The starting design was a 113-residue nanobody set against the exosome complex component Rrp4 from Candidatus Heimdallarchaeota archaeon LC_3.

Target: MSINFQKNQLVLPGDKLASGNYRPGQGVYREKTNEGTTFYSAFIGLASIRGNVISITPLQGSYVPLEGDVVIGVITSVGSRSWMVDINSPYPAILALNNVVDRNEGSGASDLNRFLQFGDLVLAKIISYDRTRDPSLTLHQRGLKKLVSGRIIEVSPVKIPRIIGKQGSMISLIKDMTKSQIYVGQNGRVLINAPDFETEKFIIEILEKIQQEAHISGLTDRIKELISEKLEKKITT

Starting nanobody: QVQLQESGGGLVQAGGSLRLSCAASGNFSFLPAMGWYRQAPGKEREFVAAIVWNGSTQYADSVKGRFTISRDNAKNTVYLQMNSLKPEDTAVYYCASRNNDYWGQGTQVTVSS

Modelled complex:
Amino acid sequence: MSINFQKNQLVLPGDKLASGNYRPGQGVYREKTNEGTTFYSAFIGLASIRGNVISITPLQGSYVPLEGDVVIGVITSVGSRSWMVDINSPYPAILALNNVVDRNEGSGASDLNRFLQFGDLVLAKIISYDRTRDPSLTLHQRGLKKLVSGRIIEVSPVKIPRIIGKQGSMISLIKDMTKSQIYVGQNGRVLINAPDFETEKFIIEILEKIQQEAHISGLTDRIKELISEKLEKKITT
Amino acid sequence: QVQLQESGGGLVQAGGSLRLSCAASGNFSFLPAMGWYRQAPGKEREFVAAIVWNGSTQYADSVKGRFTISRDNAKNTVYLQMNSLKPEDTAVYYCASRNNDYWGQGTQVTVSS
């Protein structure tokens, strides 16, 4: 086991970061061989380690793909057996036909536009990513799908954990109290399907407040209070 | 709500050019994909061109090489530069959001021989 960087050291794409029993964090990809696992930087940024998790803080503000992340992607190309997907990253993602349809339904398909077209939105999971090729996506998990309607907005990816909240507490609160469907991509894309325009606008204001106040304690209580006041005013008015 | 407003249509001679604009209103609107569709009298509405906010484009075969779609994300505005216009390009041109089902009111383009 070895570490090839000092804390907050500037690293370049492809730099070796470590070998041995570590876990890849943000901006880190791994290569497994019979001789062991080696970790590399995907981006130019500042390398760090916390516990056994190695991470890169990128110098650019774009989303850095991470295996297991659920993202909202936009179809940018329709191929013969796959789609190219923009996931708010320097790297496009690949969505294979077999990761969208059941094996039997897709075996004879000649026109992938039947399933997803240019500009369609998907809620998808990153199932593999390393620096040697583009991230791979899947829709084959409960809750992943084509997103057909709603207002999409962009927020800072680093603020998404606060929007979701511990075990989804914040996003569940917002969804339940406003009676809205909200899909949150860890890549900073949020799709809002509200019952009316005023509710949609209010949700956007809530999400902006969360971003602005993410560092101030008591945020969940303040958001709950704000929603309760809005709903009470709507009923009495 | 997103409101889409087209402009730039009109009458033009065959071989001429027009530039259509589509402005989306709403400061918090992020429209990942926008496009142009057209409908000639007595025909079904057909796809013309689309653009994703990252600059990726798609064109109908009938307009490839003649039409260019572009967008200004800061202004939430999409443009369709139409060159080498033909009489068969005569139609009402609609701006649309592909993922949110918002449509503009349309702008008439008439290409005379």

Residues are numbered sequentially along each chain. The binder's CDR2 gathered around the target's Phe118, with Trp53 hydrogen-bonding to the target's Asp86. CDR1 lay across the target's Val74, Leu121 and Ile152 and reached a helix at Ile204, while Arg98 in CDR3 hydrogen-bonded to the target's Gln117. All structures and binding outcomes here were computed rather than measured.

The first trial put leucine in place of Phe30, serine in place of Ala50, leucine in place of Ile51 and aspartate in place of Asn100. Phe30 had rested on the target's Ile152 and Ile153, Ala50 and more faintly Ile51 had met its Phe118, and Asn100 had no steady partner. The predicted result was a loss in binding relative to the starting design. No reliable pose emerged, so the cause was unclear.

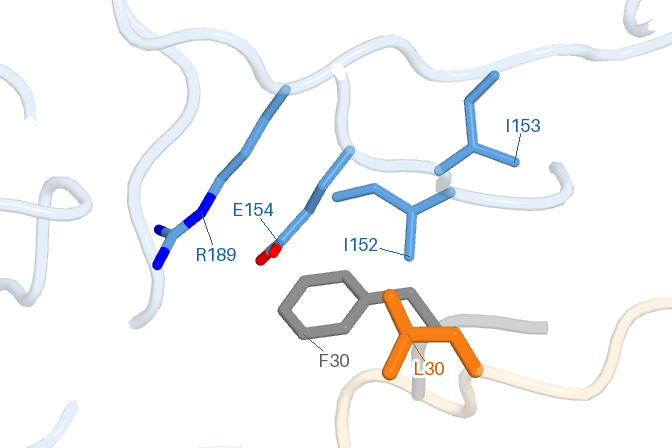
Leucine in place of Phe30 near the target's Ile152, Ile153, Glu154 and Arg189, with the old side chain gray, the new one orange and the target blue. In every panel, a dashed line is a polar contact in that particular model; the text goes by what most predictions agree on, which may be fewer bonds.

Next came serine in place of Thr57, which only grazed the target's Phe118. In the model, this left the binder no better or worse at binding. Serine grazed the same ring, suggesting that threonine's methyl group contributed little. The starting sequence remained the working design.

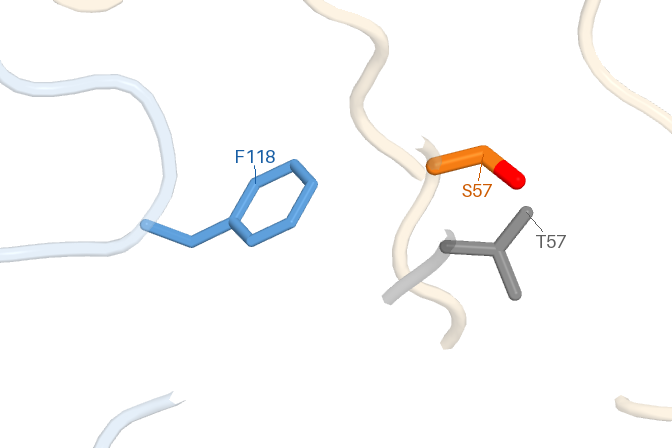
Serine in place of Thr57 beside the target's Phe118.

The third trial combined aspartate in place of Asn54, glycine in place of Ser56, serine in place of Thr57 and serine in place of Arg98. Asn54 had brushed the target's Thr76 and Asp86, Ser56 had leaned on Thr76 and Phe118, and Arg98 had held Gln117. The variant was expected to bind more weakly than the working design. Its pose was uncertain, though a new acid near the target's Asp86 was one plausible liability.

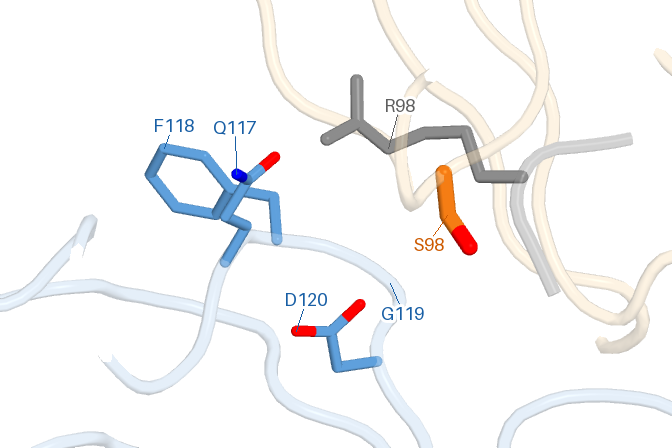
Serine in place of Arg98, with the target's Gln117, Phe118, Gly119 and Asp120.

Glutamate was then tried in place of Asn99, which lightly touched the target's Gly119, Leu121 and Val148. The mutation neither helped nor hurt predicted binding, and was not kept. Glutamate settled against Leu121 but brought its negative charge near the target's Asp120, so packing and repulsion may have cancelled.

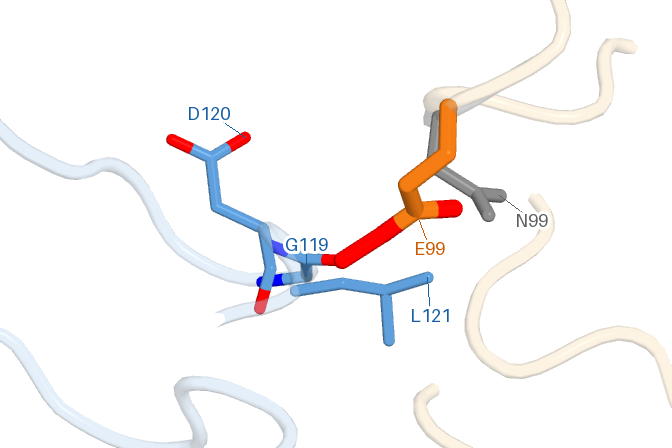
Glutamate in place of Asn99 near the target's Gly119, Asp120 and Leu121, with the old binder laid onto the new pose.

The fifth trial put lysine in place of Asn54 and histidine in place of Asn99, replacing those faint contacts near the target's Asp86 and Leu121. Per the model, the pair probably enhanced recognition greatly, and it became the working design. Lys54 formed a salt bridge with Asp86. His99 nestled against the target's Leu121, Leu147, Val148 and Ser149, hydrogen-bonding to the backbone of Leu147 and Gly150. An opposite charge and a ring able to both pack and hydrogen-bond seemed well suited to these spots, though their shares could not be separated.

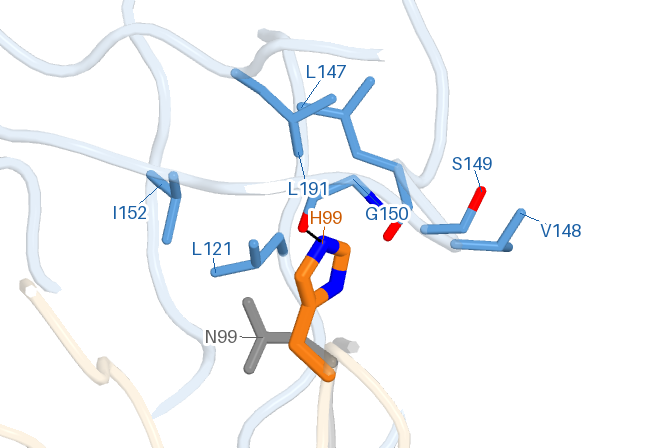
Histidine in place of Asn99 among the target's Leu121, Leu147, Val148, Ser149 and Gly150.

The sixth trial brought isoleucine in place of Phe30, glycine in place of Ala50, proline in place of Ile51 and tyrosine in place of Val52. Phe30 now spanned the target's Ile152, Ile153, Glu154 and Arg189, while the others bordered its Phe118, with Val52 also meeting Val74. The prediction was a large loss against the working design, with no dependable pose. Glycine and proline may have unsettled the strand leading into CDR2, or tyrosine may have crowded it.

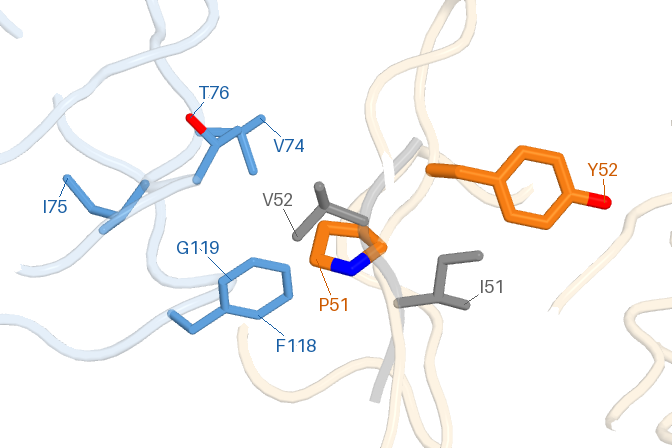
Tyrosine in place of Val52 and proline in place of Ile51, near the target's Val74, Thr76 and Phe118.

Another set placed tyrosine in place of Phe30, tryptophan in place of Ser56, alanine in place of Gln58 and leucine in place of Asn100. Besides Phe30's patch, this involved the contacts of Ser56 and Gln58 with the target's Phe118 and Asn100's hydrogen bond to its Gly150 backbone. The modelled binder appeared far worse at binding and could not be placed with confidence. Leucine's side chain cannot hydrogen-bond, and tryptophan may have been too bulky.

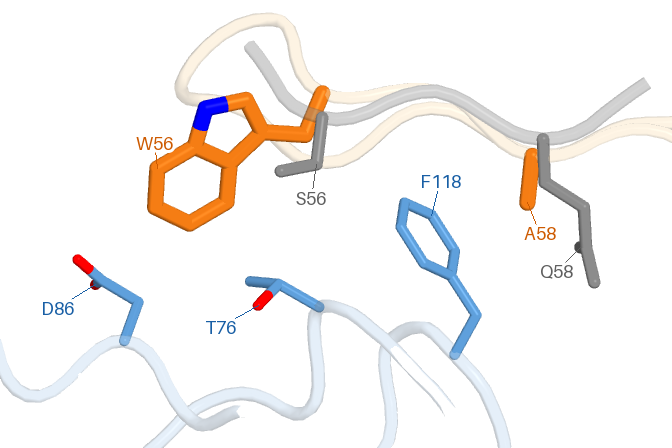
Tryptophan in place of Ser56 and alanine in place of Gln58, with the target's Thr76, Asp86 and Phe118.

The eighth trial used leucine in place of Pro32, lysine in place of Arg98, and asparagine in place of both Lys54 and His99, reversing the fifth trial's mutations. Pro32 had covered the target's Val74, Leu121 and Ile152, and Arg98 had bonded to its Phe118 backbone. Weaker binding than the working design was predicted. Asn54 offered only a hydrogen bond to Asp86, Asn99 had no steady contact, Leu32 reached only Leu121, and Lys98 rested on Gly119. Giving up the salt bridge and histidine's contacts was a likely cause.

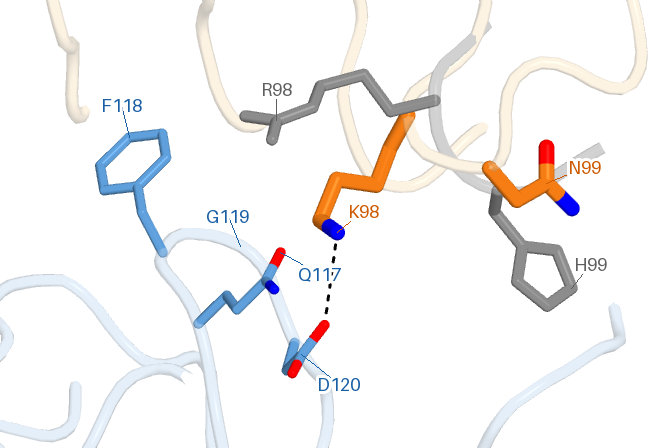
Asparagine in place of His99 and lysine in place of Arg98 near the target's Gln117 to Asp120, with the old binder laid onto the new pose.

Then came leucine in place of Phe30 and glutamine in place of Arg98, at the target's Ile152 patch and Phe118 backbone respectively. Together they badly hurt computed binding. Gln98 hydrogen-bonded to the target's Asp120, but Leu30 merely skimmed Arg151 and Ile152, and the binder's His99 lost touch with Ser149. Leucine probably could not cover the surface that the flat ring had.

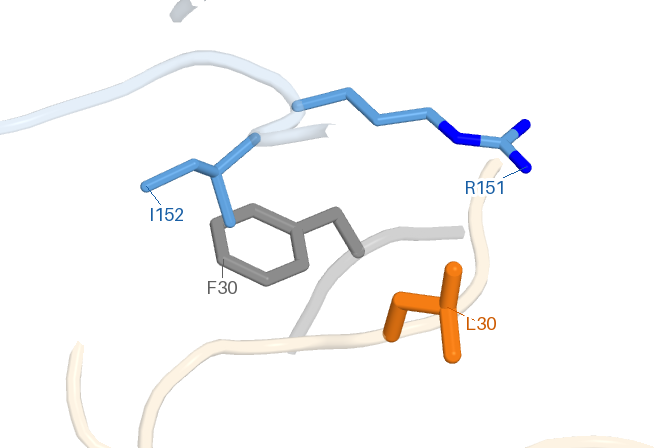
Leucine in place of Phe30 near the target's Arg151 and Ile152, with the old binder laid onto the new pose.

The tenth trial paired valine in place of Phe30 with lysine in place of His99, whose ring lay between the target's Leu121 and its Leu147 to Gly150 stretch. Per the model, recognition was probably severely impaired. No trustworthy pose resulted, but removing two well-packed rings at once offered a plausible explanation.

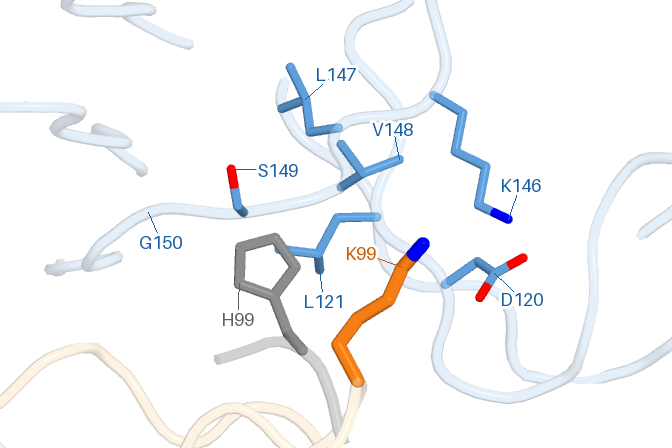
Lysine in place of His99 near the target's Asp120, Leu121 and Leu147 to Gly150, with the variant laid onto the earlier design's pose.

The following trial put proline in place of Ala33, which sat on the target's Gly119, and phenylalanine in place of Ser56, beside its Phe118. The predicted result was a steep loss. Pro33 still met Gly119, and Phe56 met Thr76 and Phe118, but the binder shifted, separating its Phe30, Pro32 and His99 from the target's Ile152, Leu121 and Ser149 respectively. Accommodating either new residue may have cost contacts elsewhere.

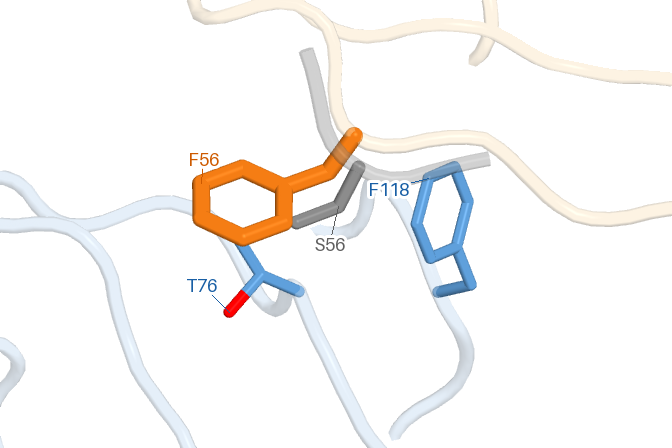
Phenylalanine in place of Ser56 beside the target's Thr76 and Phe118.

The twelfth trial combined leucine in place of Pro32, valine in place of Ala33, serine in place of Trp53 and asparagine in place of Gln58. Pro32 and Ala33 had covered the target's Val74, Leu121, Ile152 and Gly119, Gln58 had touched its Phe118, and Trp53 by now lacked a steady partner. In the model, the binder appeared better at binding, and this became the working design.

Leu32 lay against the target's Val74, Ile152 and Arg189, Val33 and Asn58 kept their predecessors' contacts, and Ser53 brushed Glu154. The binder's Lys54 now leaned on the target's Asn88, while His99 gave up its contacts with Leu147 through Ser149. Larger aliphatic side chains may have filled the hydrophobic patch better, but leucine at 32 had also appeared in the eighth trial's loss, so context seemed to matter.

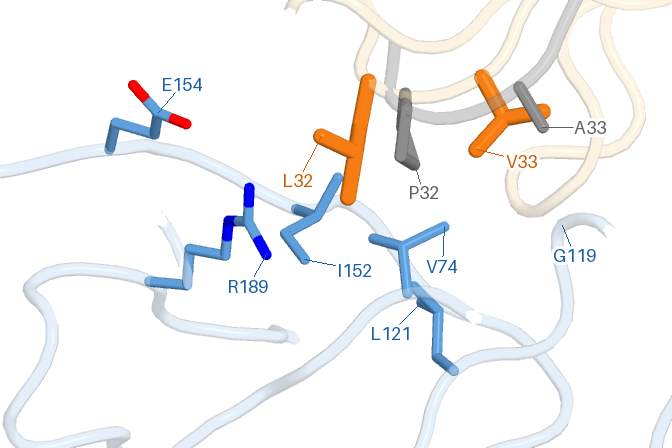
Leucine in place of Pro32 and valine in place of Ala33, with the target's Val74, Gly119, Leu121, Ile152 and Arg189.

Leucine was next tried in place of both Ser56, which met the target's Thr76 and Phe118, and Thr57, which grazed Phe118. The variant was expected to bind far more weakly than the working design. Its pose was unresolved, though the space beside Phe118 may have been too tight for the added bulk.

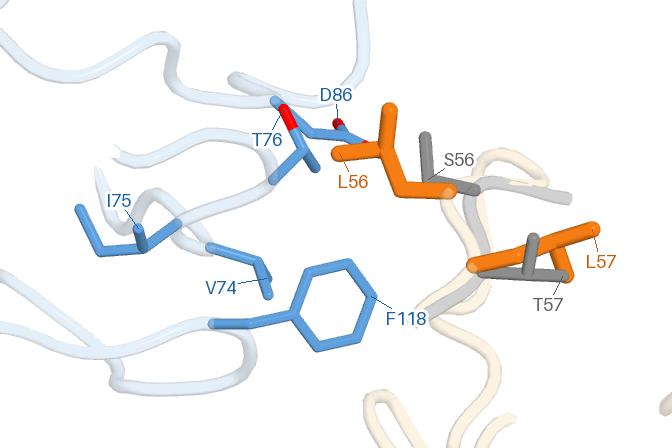
Leucine in place of Ser56 and Thr57 near the target's Thr76 and Phe118, with the variant laid onto the earlier design's pose.

The fourteenth trial put threonine in place of Ser29 and phenylalanine in place of Lys54, Ser56 and Tyr102. Lys54 had rested on the target's Asn88 and Ser56 on Thr76 and Phe118. Ser29 and Tyr102 had skimmed its Arg151, the tyrosine also Phe197 and Glu200. These mutations sharply hurt predicted binding. Phe56 kept serine's partners, Phe54 and Phe102 made only faint contacts, and Thr29 made no steady ones. The binder shifted and its Asn100 lost the bond to the target's Gly150, perhaps because the new CDR2 rings displaced it.

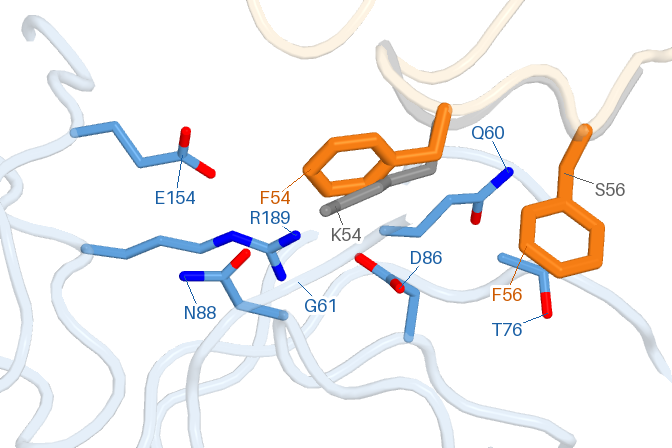
Phenylalanine in place of Lys54 and Ser56, with the target's Thr76, Asp86, Asn88 and Glu154.

Then came leucine in place of Phe28, by now only lightly touching the target's Arg151, and arginine in place of Leu32, which lay on Val74, Ile152 and Arg189. Per the model, recognition probably suffered heavily. There was no credible pose, but a positive charge on a hydrophobic patch beside the target's Arg189 would likely be unwelcome.

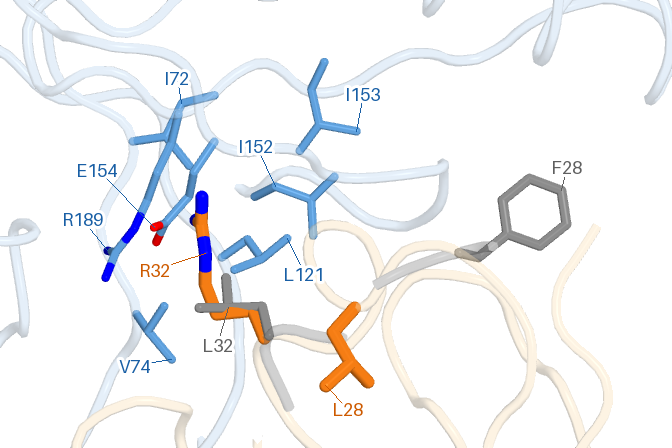
Arginine in place of Leu32 and leucine in place of Phe28 near the target's Val74, Ile152 and Arg189, with the variant laid onto the earlier design's pose.

The sixteenth trial put glutamate in place of Asn100, which hydrogen-bonded to the target's Gly150 backbone and lay against Arg151. The predicted result was a gain over the working design, and the mutation was kept. Glu100 stayed against Arg151 but bonded to the backbone of Ile152 instead. Its longer reach probably suited that strand, and the nearby positive charge may have helped, although no salt bridge was seen.

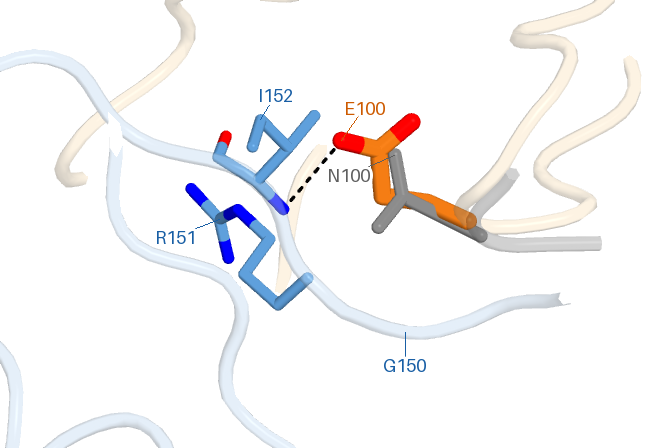
Glutamate in place of Asn100 beside the target's Gly150, Arg151 and Ile152.

That variant was the best overall, with a confidently modelled interface and far better predicted binding than the start. It carried Leu32, Val33, Ser53, Lys54, Asn58, His99 and Glu100.

Final nanobody: QVQLQESGGGLVQAGGSLRLSCAASGNFSFLLVMGWYRQAPGKEREFVAAIVSKGSTNYADSVKGRFTISRDNAKNTVYLQMNSLKPEDTAVYYCASRHEDYWGQGTQVTVSS

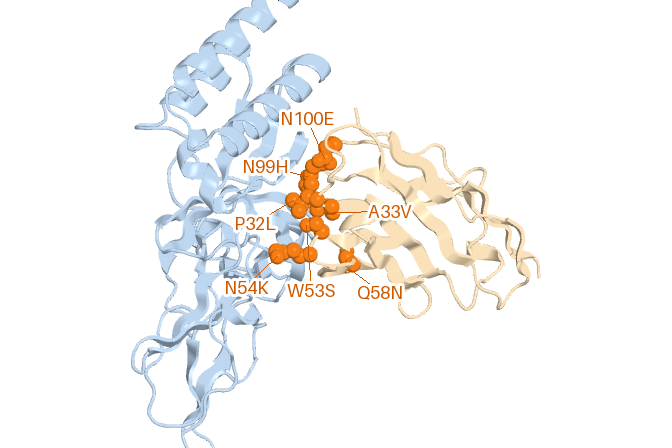
The whole final complex, with the target pale blue, the binder pale orange and side chains that differ from the start as orange spheres.

The predictions favored a binder that covered the target's Val74 and Ile152 with an aliphatic side chain at position 32, sat on Gly119 with valine at 33, and surrounded Phe118 with the compact Ala50, Val52, Ser56 and Asn58. They favored lysine at 54, near the target's Asp86 and Asn88, although its salt bridge did not persist. In CDR3, they favored arginine at 98, which ended in a salt bridge with the target's Asp120, histidine at 99 against Leu121 and the neighboring backbone, and glutamate at 100 along Arg151 and Ile152. That last mutation was the only gain made in isolation.

The predictions argued against replacing the binder's Phe30 or Ser56, especially with bulk at 56, and against a positive charge at 32. Every variant that did so lost ground, though each carried other mutations too, so these remain cautions rather than isolated effects.